# Shaping a minibinder against a HEPN domain protein

The target was a HEPN domain-containing protein from the TACK group of archaea, and its sequence here may represent a single domain. The binding site spanned helices and adjoining loops, mixing hydrophobic side chains with polar and charged ones.

Target sequence: MSLSKWEVLYKEALKDIEVGNYNKAASAIYFSIRKAVEEVLIRMKLNIPRRDDKLANVLKHLGFDEEAELFMELYNLRKKADYSDENIDRNEITKAIEKYERIYQQLTKLNRI

Starting minibinder, 84 residues: SIREKIEAVLRRVKEIQPGVTIAHAEDLIELMGRLTQYRAEIEEQMEEHPGLHAEEKQQNLEMISTTAHMVRDLLIAIGDMLAQ

Predicted complex (target, then binder):
């Protein structure tokens, strides 16, 4: 059984964490959750905004206010990993996994449709 | 008017709510799409004309949010039915 793109990215993130590649893990975590959100929007026949802040707003408008905030926190972590001179540390990536799991748990409530 | 359109969605959601079934899933998805479109229209007007009719627009956004939460909960309930 082939895995969806968000599952592949999530597993890649976990492997990166195991070997200490936290910058890569932060990027994989963000794009994994972004893809999972897009798949929910597709199932609901909603347009997928191109901007990340507008995508978070769609989550908010679906009643996932806390999850939208967590989504933007993951987006900002990815930007730090990709564009800043600072490295993502283990504490930051551990919190990122917790945020990912909280968003995903709520999204699965809509996957059964 | 946009308010009348939002109210029509709310009335339909209230009609569905007490007897929601799996057969309502496509209707509820379509209603959510309408709410998303109306929200985008209001937000665009707020960007183009900041402050104009701001109280009325905020009230409409609140009604959309309340209605969208009801639709989401109904879709979750349908999802639970499918899981049995």
């Amino acid at each position: 059984m082939s895995l969806s793109k968000w599952e592949v990215l999530y597993k890649e993130a976990l492997k990166d964490i195991e070997v200490g590649n936290y910058n890569k893990a932060a990027s994989a975590i963000y794009f994994s959750i972004r893809k999972a959100v897009e798949e929910v929007l597709i199932r609901m026949k909603l347009n997928i905004p191109r901007r990340d802040d507008k995508l978070a707003n769609v989550l908010k408008h679906l009643g996932f206010d806390e999850e939208a905030e967590l989504f933007m926190e993951l987006y900002n972590l990815r930007k730090k990993a990709d564009y800043s001179d600072e490295n993502i540390d283990r504490n930051e990536i551990t919190k990122a996994i917790e945020k990912y799991e909280r968003i995903y748990q709520q999204l699965t409530k809509l996957n059964r449709i | 008017s946009i308010r009348e359109k939002i109210e029509a969605v709310l009335r339909r959601v209230k009609e569905i709510q007490p007897g929601v079934t799996i057969a309502h899933a496509e209707d509820l998805i379509e209603l959510m799409g309408r709410l998303t479109q109306y929200r985008a229209e209001i937000e665009e007007q707020m960007e183009e004309h900041p402050g104009l009719h701001a109280e009325e627009k905020q009230q409409n956004l609140e009604m959309i949010s309340t209605t969208a939460h009801m639709v989401r909960d109904l879709l979750i309930a349908i999802g639970d039915m499918l899981a049995q």

All structures and binding effects here were computed rather than measured, and may be mistaken.

At the start, the binder's second helix set Ile29 against target Met44 and Lys45, Met32 against Met44 and Leu62, and Arg39 against His61, with a hydrogen bond. On its third helix, His69 met target Gly63, while Arg72 lay along Leu62, Gly63 and Phe64. Further on, binder Leu75 touched target Met44 and Ile113, Ile76 touched Lys109, and Ala83 touched Arg112.

Each design was made from the best one so far, the incumbent, and compared with it. Mutated residues always belong to the binder.

## The second helix and a nearby loop

The Ile29 to Ala variant's engagement with the target likely faded. Isoleucine had rested against target Met44 and Lys45, and the variant could not be placed reliably. Alanine's lone methyl group was probably too short to cover those side chains. Ile29 stayed.

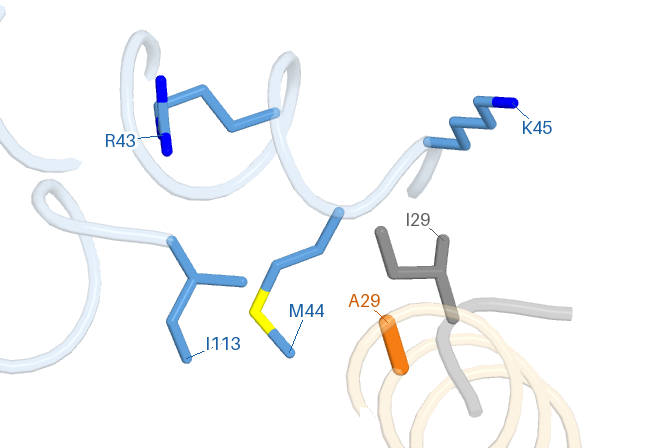
Ile29 to Ala, with the old side chain in gray, the new one in orange, and target Arg43, Met44, Lys45 and Ile113 in blue. Throughout, dashed lines are the polar contacts of just the one model drawn; the discussion ignores those that don't recur across predictions.

With Thr36 to Leu, the predicted interface was far better than the incumbent's. Threonine had only grazed target Leu46, whereas leucine packed against both Leu46 and His61. A longer, nonpolar side chain plausibly buried surface that threonine could not reach, and leucine also tends to suit a helix better. This design became the incumbent.

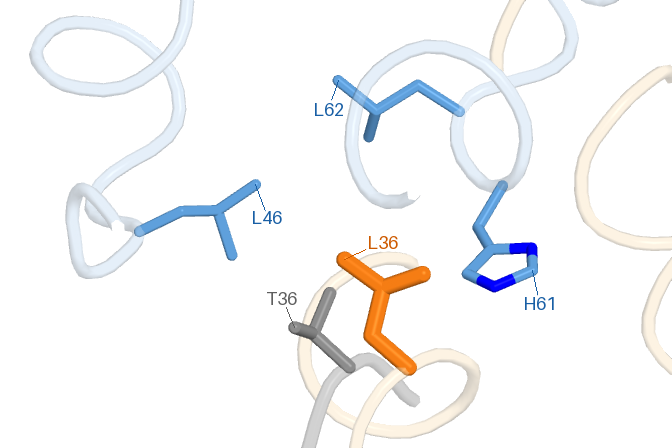
Thr36 to Leu beside target Leu46, His61 and Leu62.

Relative to the incumbent, Leu36 to Lys made the predicted interaction far weaker. Leucine's fit against target Leu46 and His61 gave way to an uncertain binding arrangement. Lysine has ample reach, but its charge is costly to bury, which suggested that the position needed hydrophobicity as well as length. Leu36 was kept.

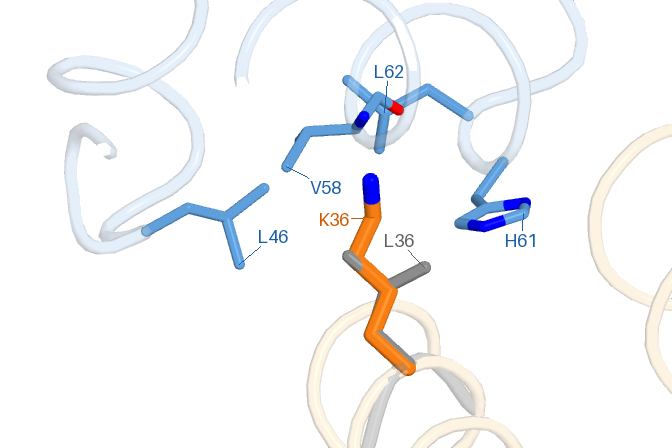
Leu36 to Lys, laid onto the earlier design's pose, with target Leu46, Val58, His61 and Leu62.

Grafting Glu26 to Lys onto the incumbent greatly loosened its modelled grip. Glu26 had made no consistent target contact, and the variant yielded no trustworthy complex, so contacts did not explain the loss. Repulsion from nearby target Lys45 was one possibility. The mutation was dropped.

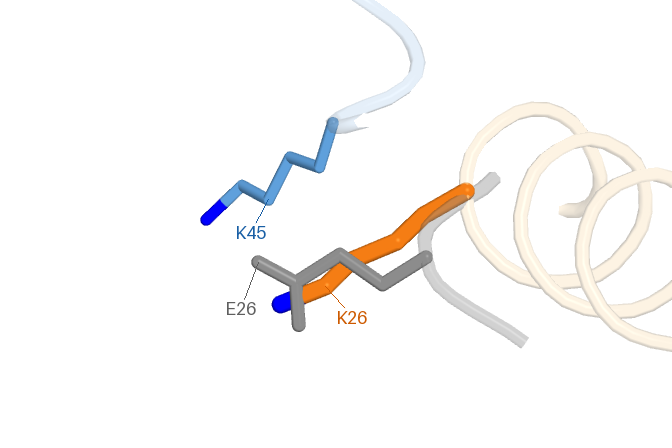
Glu26 to Lys near target Lys45.

The Gly19 to Asn variant's engagement likely remained steady. Neither residue at this loop position kept in contact with the target, and the loop apparently tolerated the added side chain. With no gain, Gly19 stayed.

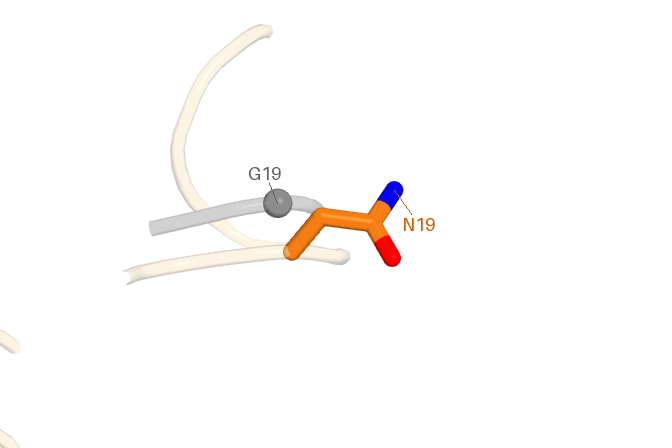
Gly19 to Asn, with no target residue close enough to be drawn.

## Around target Met44

With Glu43 to Arg and Leu75 to Phe together, the interface was likely far worse than the incumbent's. Glu43, on the second helix, had brushed target His61, while Leu75, on the third, had nestled against Met44 and Ile113. No dependable placement emerged for the variant. The aromatic ring may have been too bulky, or the charge reversal unfavorable, but the design could not separate them. Both were discarded.

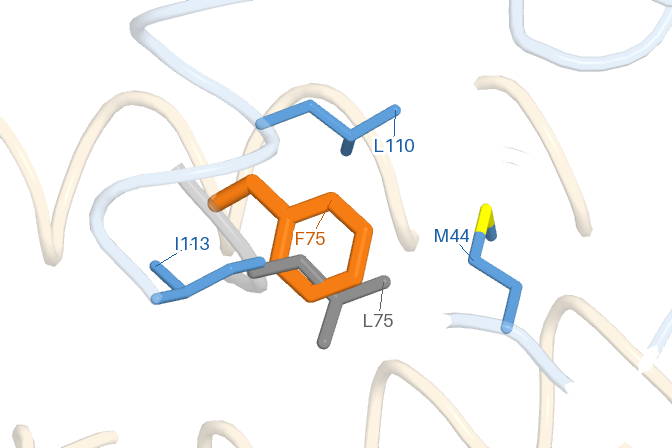
Leu75 to Phe among target Met44, Leu110 and Ile113.

Compared with the incumbent, Met32 to Ser made the computed interaction stronger. Methionine had packed against target Met44 and Leu62, which serine scarcely reached. Elsewhere, binder Leu36 gained packing with target Leu62, and binder Ile76 lost its packing with Lys109. The smaller residue may have let Leu36, one helical turn away, settle more closely, so that giving up one contact benefited a neighbor. Ser32 was carried forward.

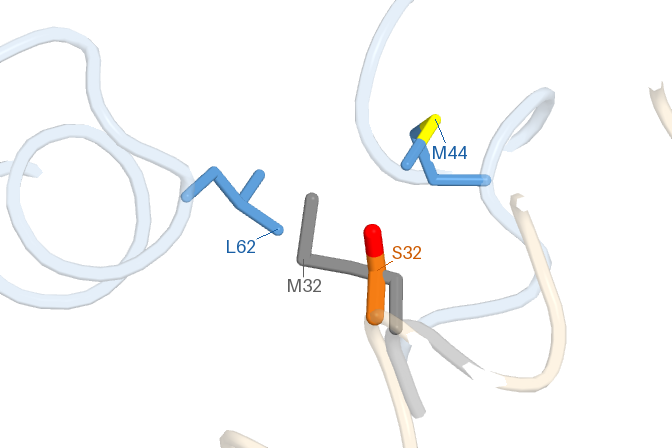
Met32 to Ser facing target Met44 and Leu62.

## The rim and outlying positions

Adding Asp27 to Glu and His53 to Asn loosened the predicted grip considerably. Neither position 27, in the second helix, nor position 53, in a loop, held a lasting target contact before or after. The contacts offered no explanation, and the incumbent stood.

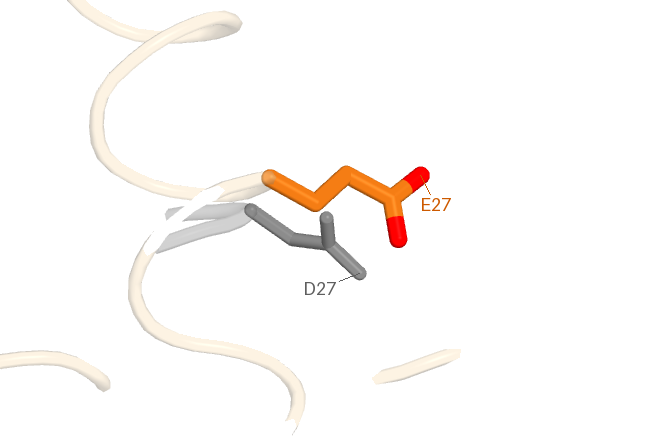
Asp27 to Glu, with no target residue near enough to show.

The Asp80 to Asn variant's engagement was predicted to hold level. On the third helix, aspartate had lightly touched target Lys109 and Arg112, and asparagine skimmed only Lys109. The negative charge seemed to contribute little in this setting, despite its basic neighbors. Asp80 remained.

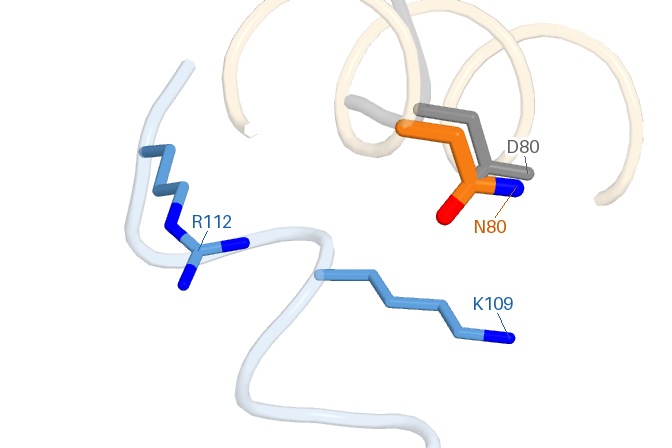
Asp80 to Asn beside target Lys109 and Arg112.

## The two helices along target His61 to Phe64

The modelled interface for Leu36 to Glu with Leu75 to Phe was far poorer than the incumbent's. Leu36 had covered target Leu46, His61 and Leu62, and Leu75 had covered Met44 and Ile113. How the variant would sit was unresolved. A charge at 36 and a ring at 75 had each appeared in an earlier setback, so either or both could have been responsible. Both leucines were retained.

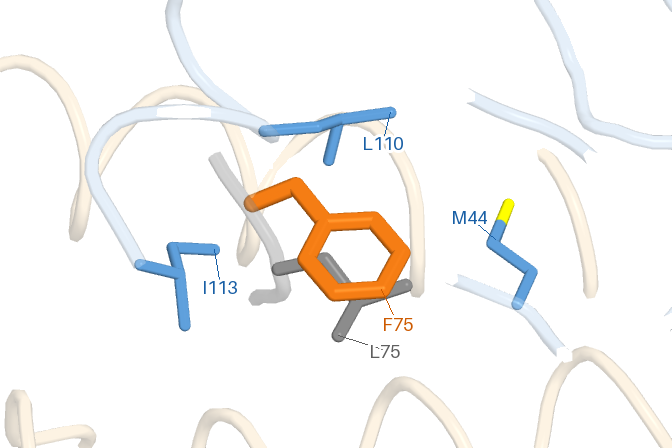
Leu75 to Phe with target Met44, Leu110 and Ile113.

Relative to the incumbent, Arg39 to Leu made the expected interaction much weaker. Arginine had lain against target His61, but leucine found no steady partner. Binder Ile29 traded target Met44 for Ile113, Leu36 lost Leu46, and Leu75 lost Ile113. Binder Ala40 gained packing with target His61, and binder Glu43 formed a salt bridge with Lys60. Such scattered changes suggested that the binder had shifted into a poorer seat. Arg39 stayed.

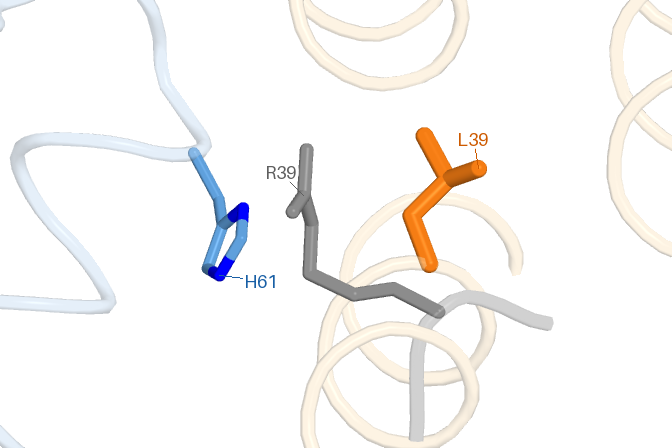
Arg39 to Leu next to target His61.

Grafting Arg72 to Lys and Ile76 to Leu onto the incumbent improved its predicted grip. On the third helix, lysine preserved arginine's hydrogen bond to the backbone of target Gly63 and its packing with Gly63 and Phe64. Isoleucine had merely brushed target Phe64, Gln106, Lys109 and Leu110, whereas leucine packed against them all. Binder Gly79 also gained a backbone hydrogen bond to target Arg112.

Leucine branches farther from the backbone than isoleucine, which may have suited this patch, although neither mutation was tested alone. Both entered the incumbent.

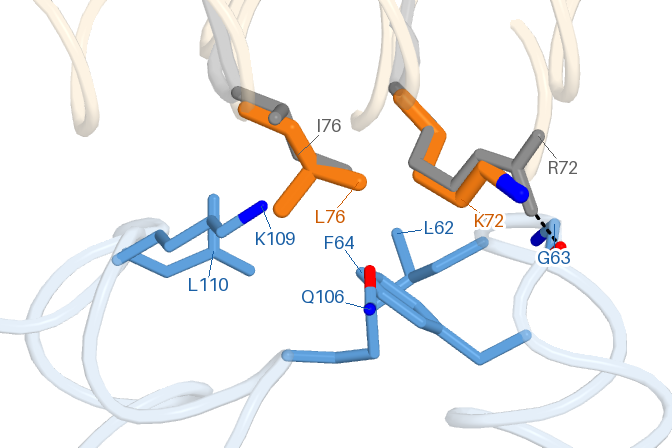
Arg72 to Lys and Ile76 to Leu with target Leu62, Gly63, Phe64, Gln106, Lys109 and Leu110.

The Arg39 to Ser variant's engagement likely weakened. Serine still contacted target His61, and binder Glu43 gained hydrogen bonds to Asn57 and His61. However, binder Leu36 left target His61 and Leu62 for Val58, and Leu75 lost Met44. The new polar contacts apparently did not repay the disturbed packing, and the design was set aside.

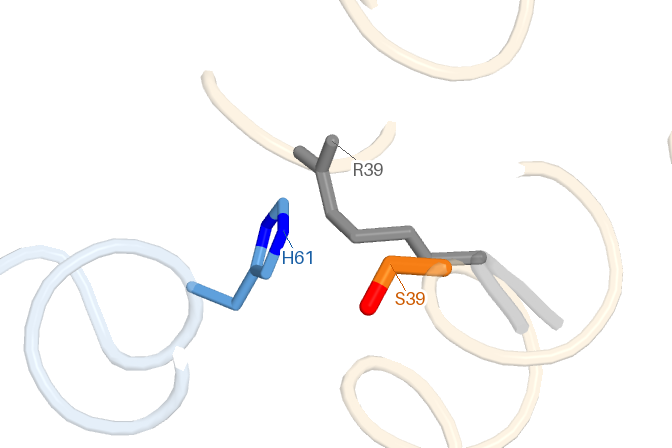
Arg39 to Ser next to target His61.

With Glu26 to Asp and Glu43 to Lys, the computed interface was far worse than the incumbent's. The glutamates had made only glancing contact with target Lys45 and His61, respectively, and the variant had no reliable bound arrangement. Reversing a charge near target Lys60 seemed more disruptive than shortening an acid, but this pair alone could not establish that. Neither was kept.

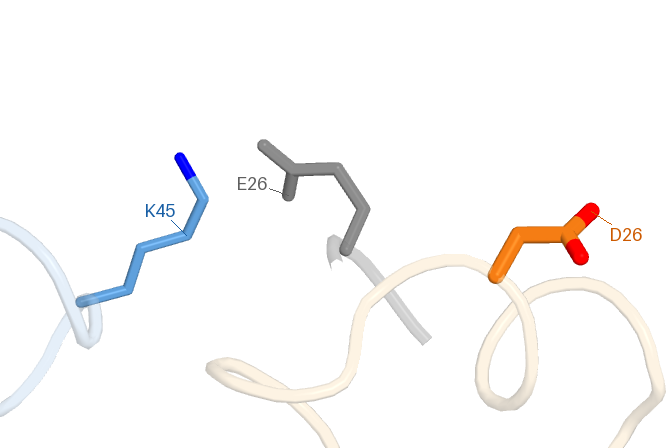
Glu26 to Asp, laid onto the earlier design's pose, near target Lys45.

Against the incumbent, Arg39 to Pro made the predicted interaction weaker. Packing with target His61 dwindled to a light touch, and binder Leu75 lost target Met44. Proline can strain a helix, but leucine and serine had also disturbed distant packing, so the shared cause was plausibly the loss of arginine's help in seating the binder. Arg39 was again retained.

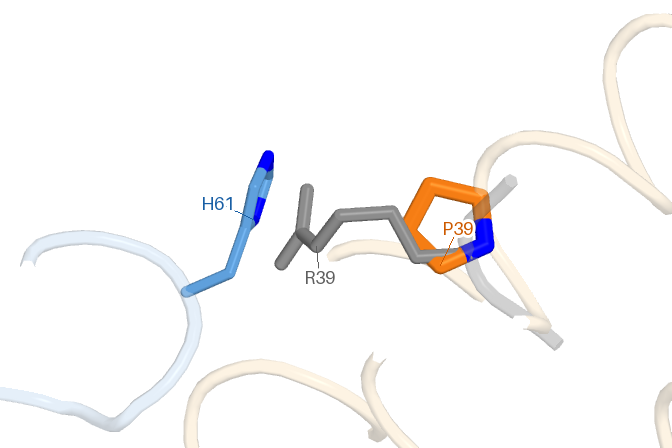
Arg39 to Pro next to target His61.

## The periphery and flanks of the interface

Introducing Asp27 to Glu and His53 to Gly left the modelled grip essentially unchanged. Neither position engaged the target steadily, before or after. The earlier loss with Glu27 and Asn53 therefore pointed toward the asparagine or that particular pairing, though the incumbent had changed in between. These mutations were not adopted.

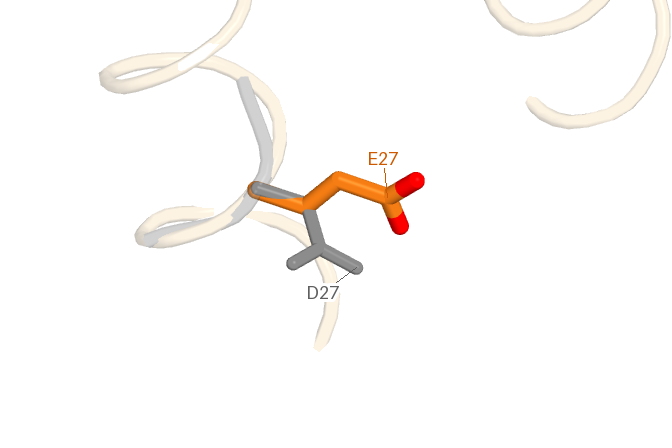
Asp27 to Glu, with no target residue within drawing distance.

The Glu26 to Asp variant's engagement likely stayed the same. A faint contact with target Lys45 disappeared, but the negative charge remained. Given the loss with lysine here, charge seemed to matter more than length. The result also implicated Glu43 to Lys in the earlier double mutation. Glu26 stayed.

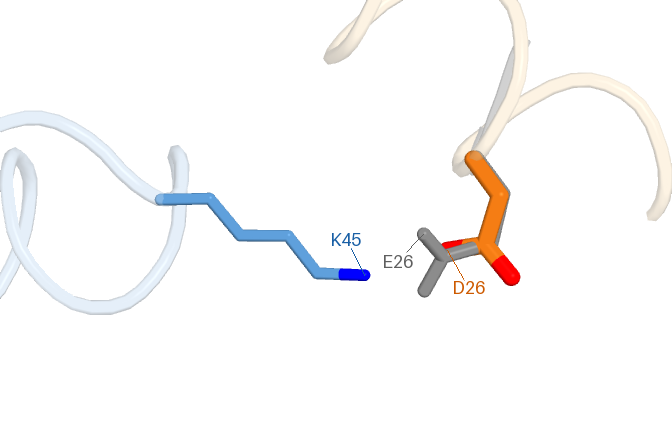
Glu26 to Asp near target Lys45.

For Ser32 to Met with Leu82 to Ala, the interface was likely about equal to the incumbent's. Methionine restored packing with target Met44 and Leu62. On the third helix, alanine kept leucine's contact with target Arg112 but lost Ile113. Binder Leu36 lost target Leu62, and binder Gly79 lost its hydrogen bond to Arg112. Met32 again appeared to compete with Leu36, though the contacts did not explain why the pair cost nothing overall. The incumbent was kept.

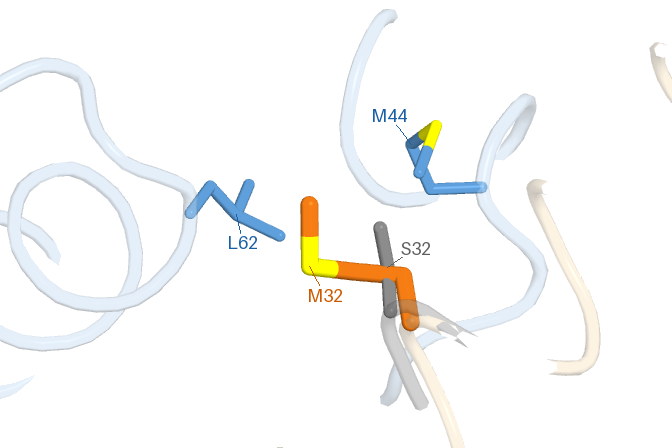
Ser32 to Met facing target Met44 and Leu62.

## The whole interface

The best design combined Thr36 to Leu, Met32 to Ser, Arg72 to Lys and Ile76 to Leu. Its predicted binding was far better than the start's, and its interface was modelled with confidence.

Final sequence: SIREKIEAVLRRVKEIQPGVTIAHAEDLIELSGRLLQYRAEIEEQMEEHPGLHAEEKQQNLEMISTTAHMVKDLLLAIGDMLAQ

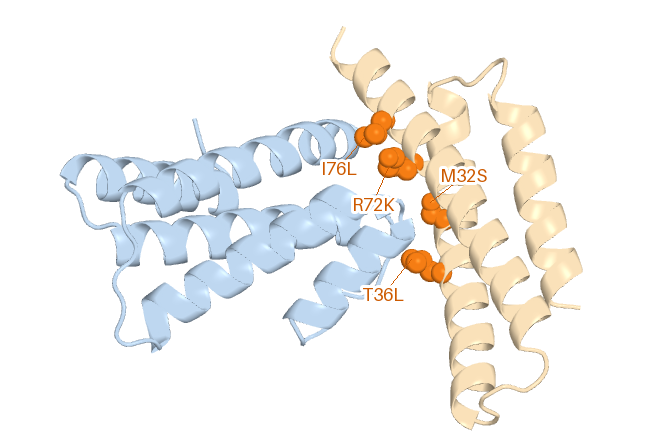
The final complex, with the target in pale blue, the binder in pale orange, and side chains that differ from the start as orange spheres.

The predictions favored hydrophobic side chains on two helices. On the second, binder Ile29 covered target Met44, and Leu36 covered Leu46, His61 and Leu62. On the third, binder Leu75 met target Met44 and Ile113, while Leu76 met Phe64, Gln106, Lys109 and Leu110. Binder Ile78, Leu82 and Ala83 extended this surface over the target's end, at Arg112 and Ile113.

Around that core, they favored arginine at 39 against target His61 and a small serine at 32. Lysine or arginine at 72 could bond to the backbone of target Gly63. In the final model, binder His69 also hydrogen-bonded to target Gly63 and Asp65, and Gly79 to Arg112. Binder Asp80 formed a salt bridge with target Lys109, although its charge had seemed dispensable earlier.

The predictions disfavored shrinking Ile29 to alanine, replacing Arg39, placing a charge at 36, or putting a positive residue at 26 and probably 43. Phenylalanine at 75 and asparagine at 53 remained suspect, but were tested only alongside other mutations.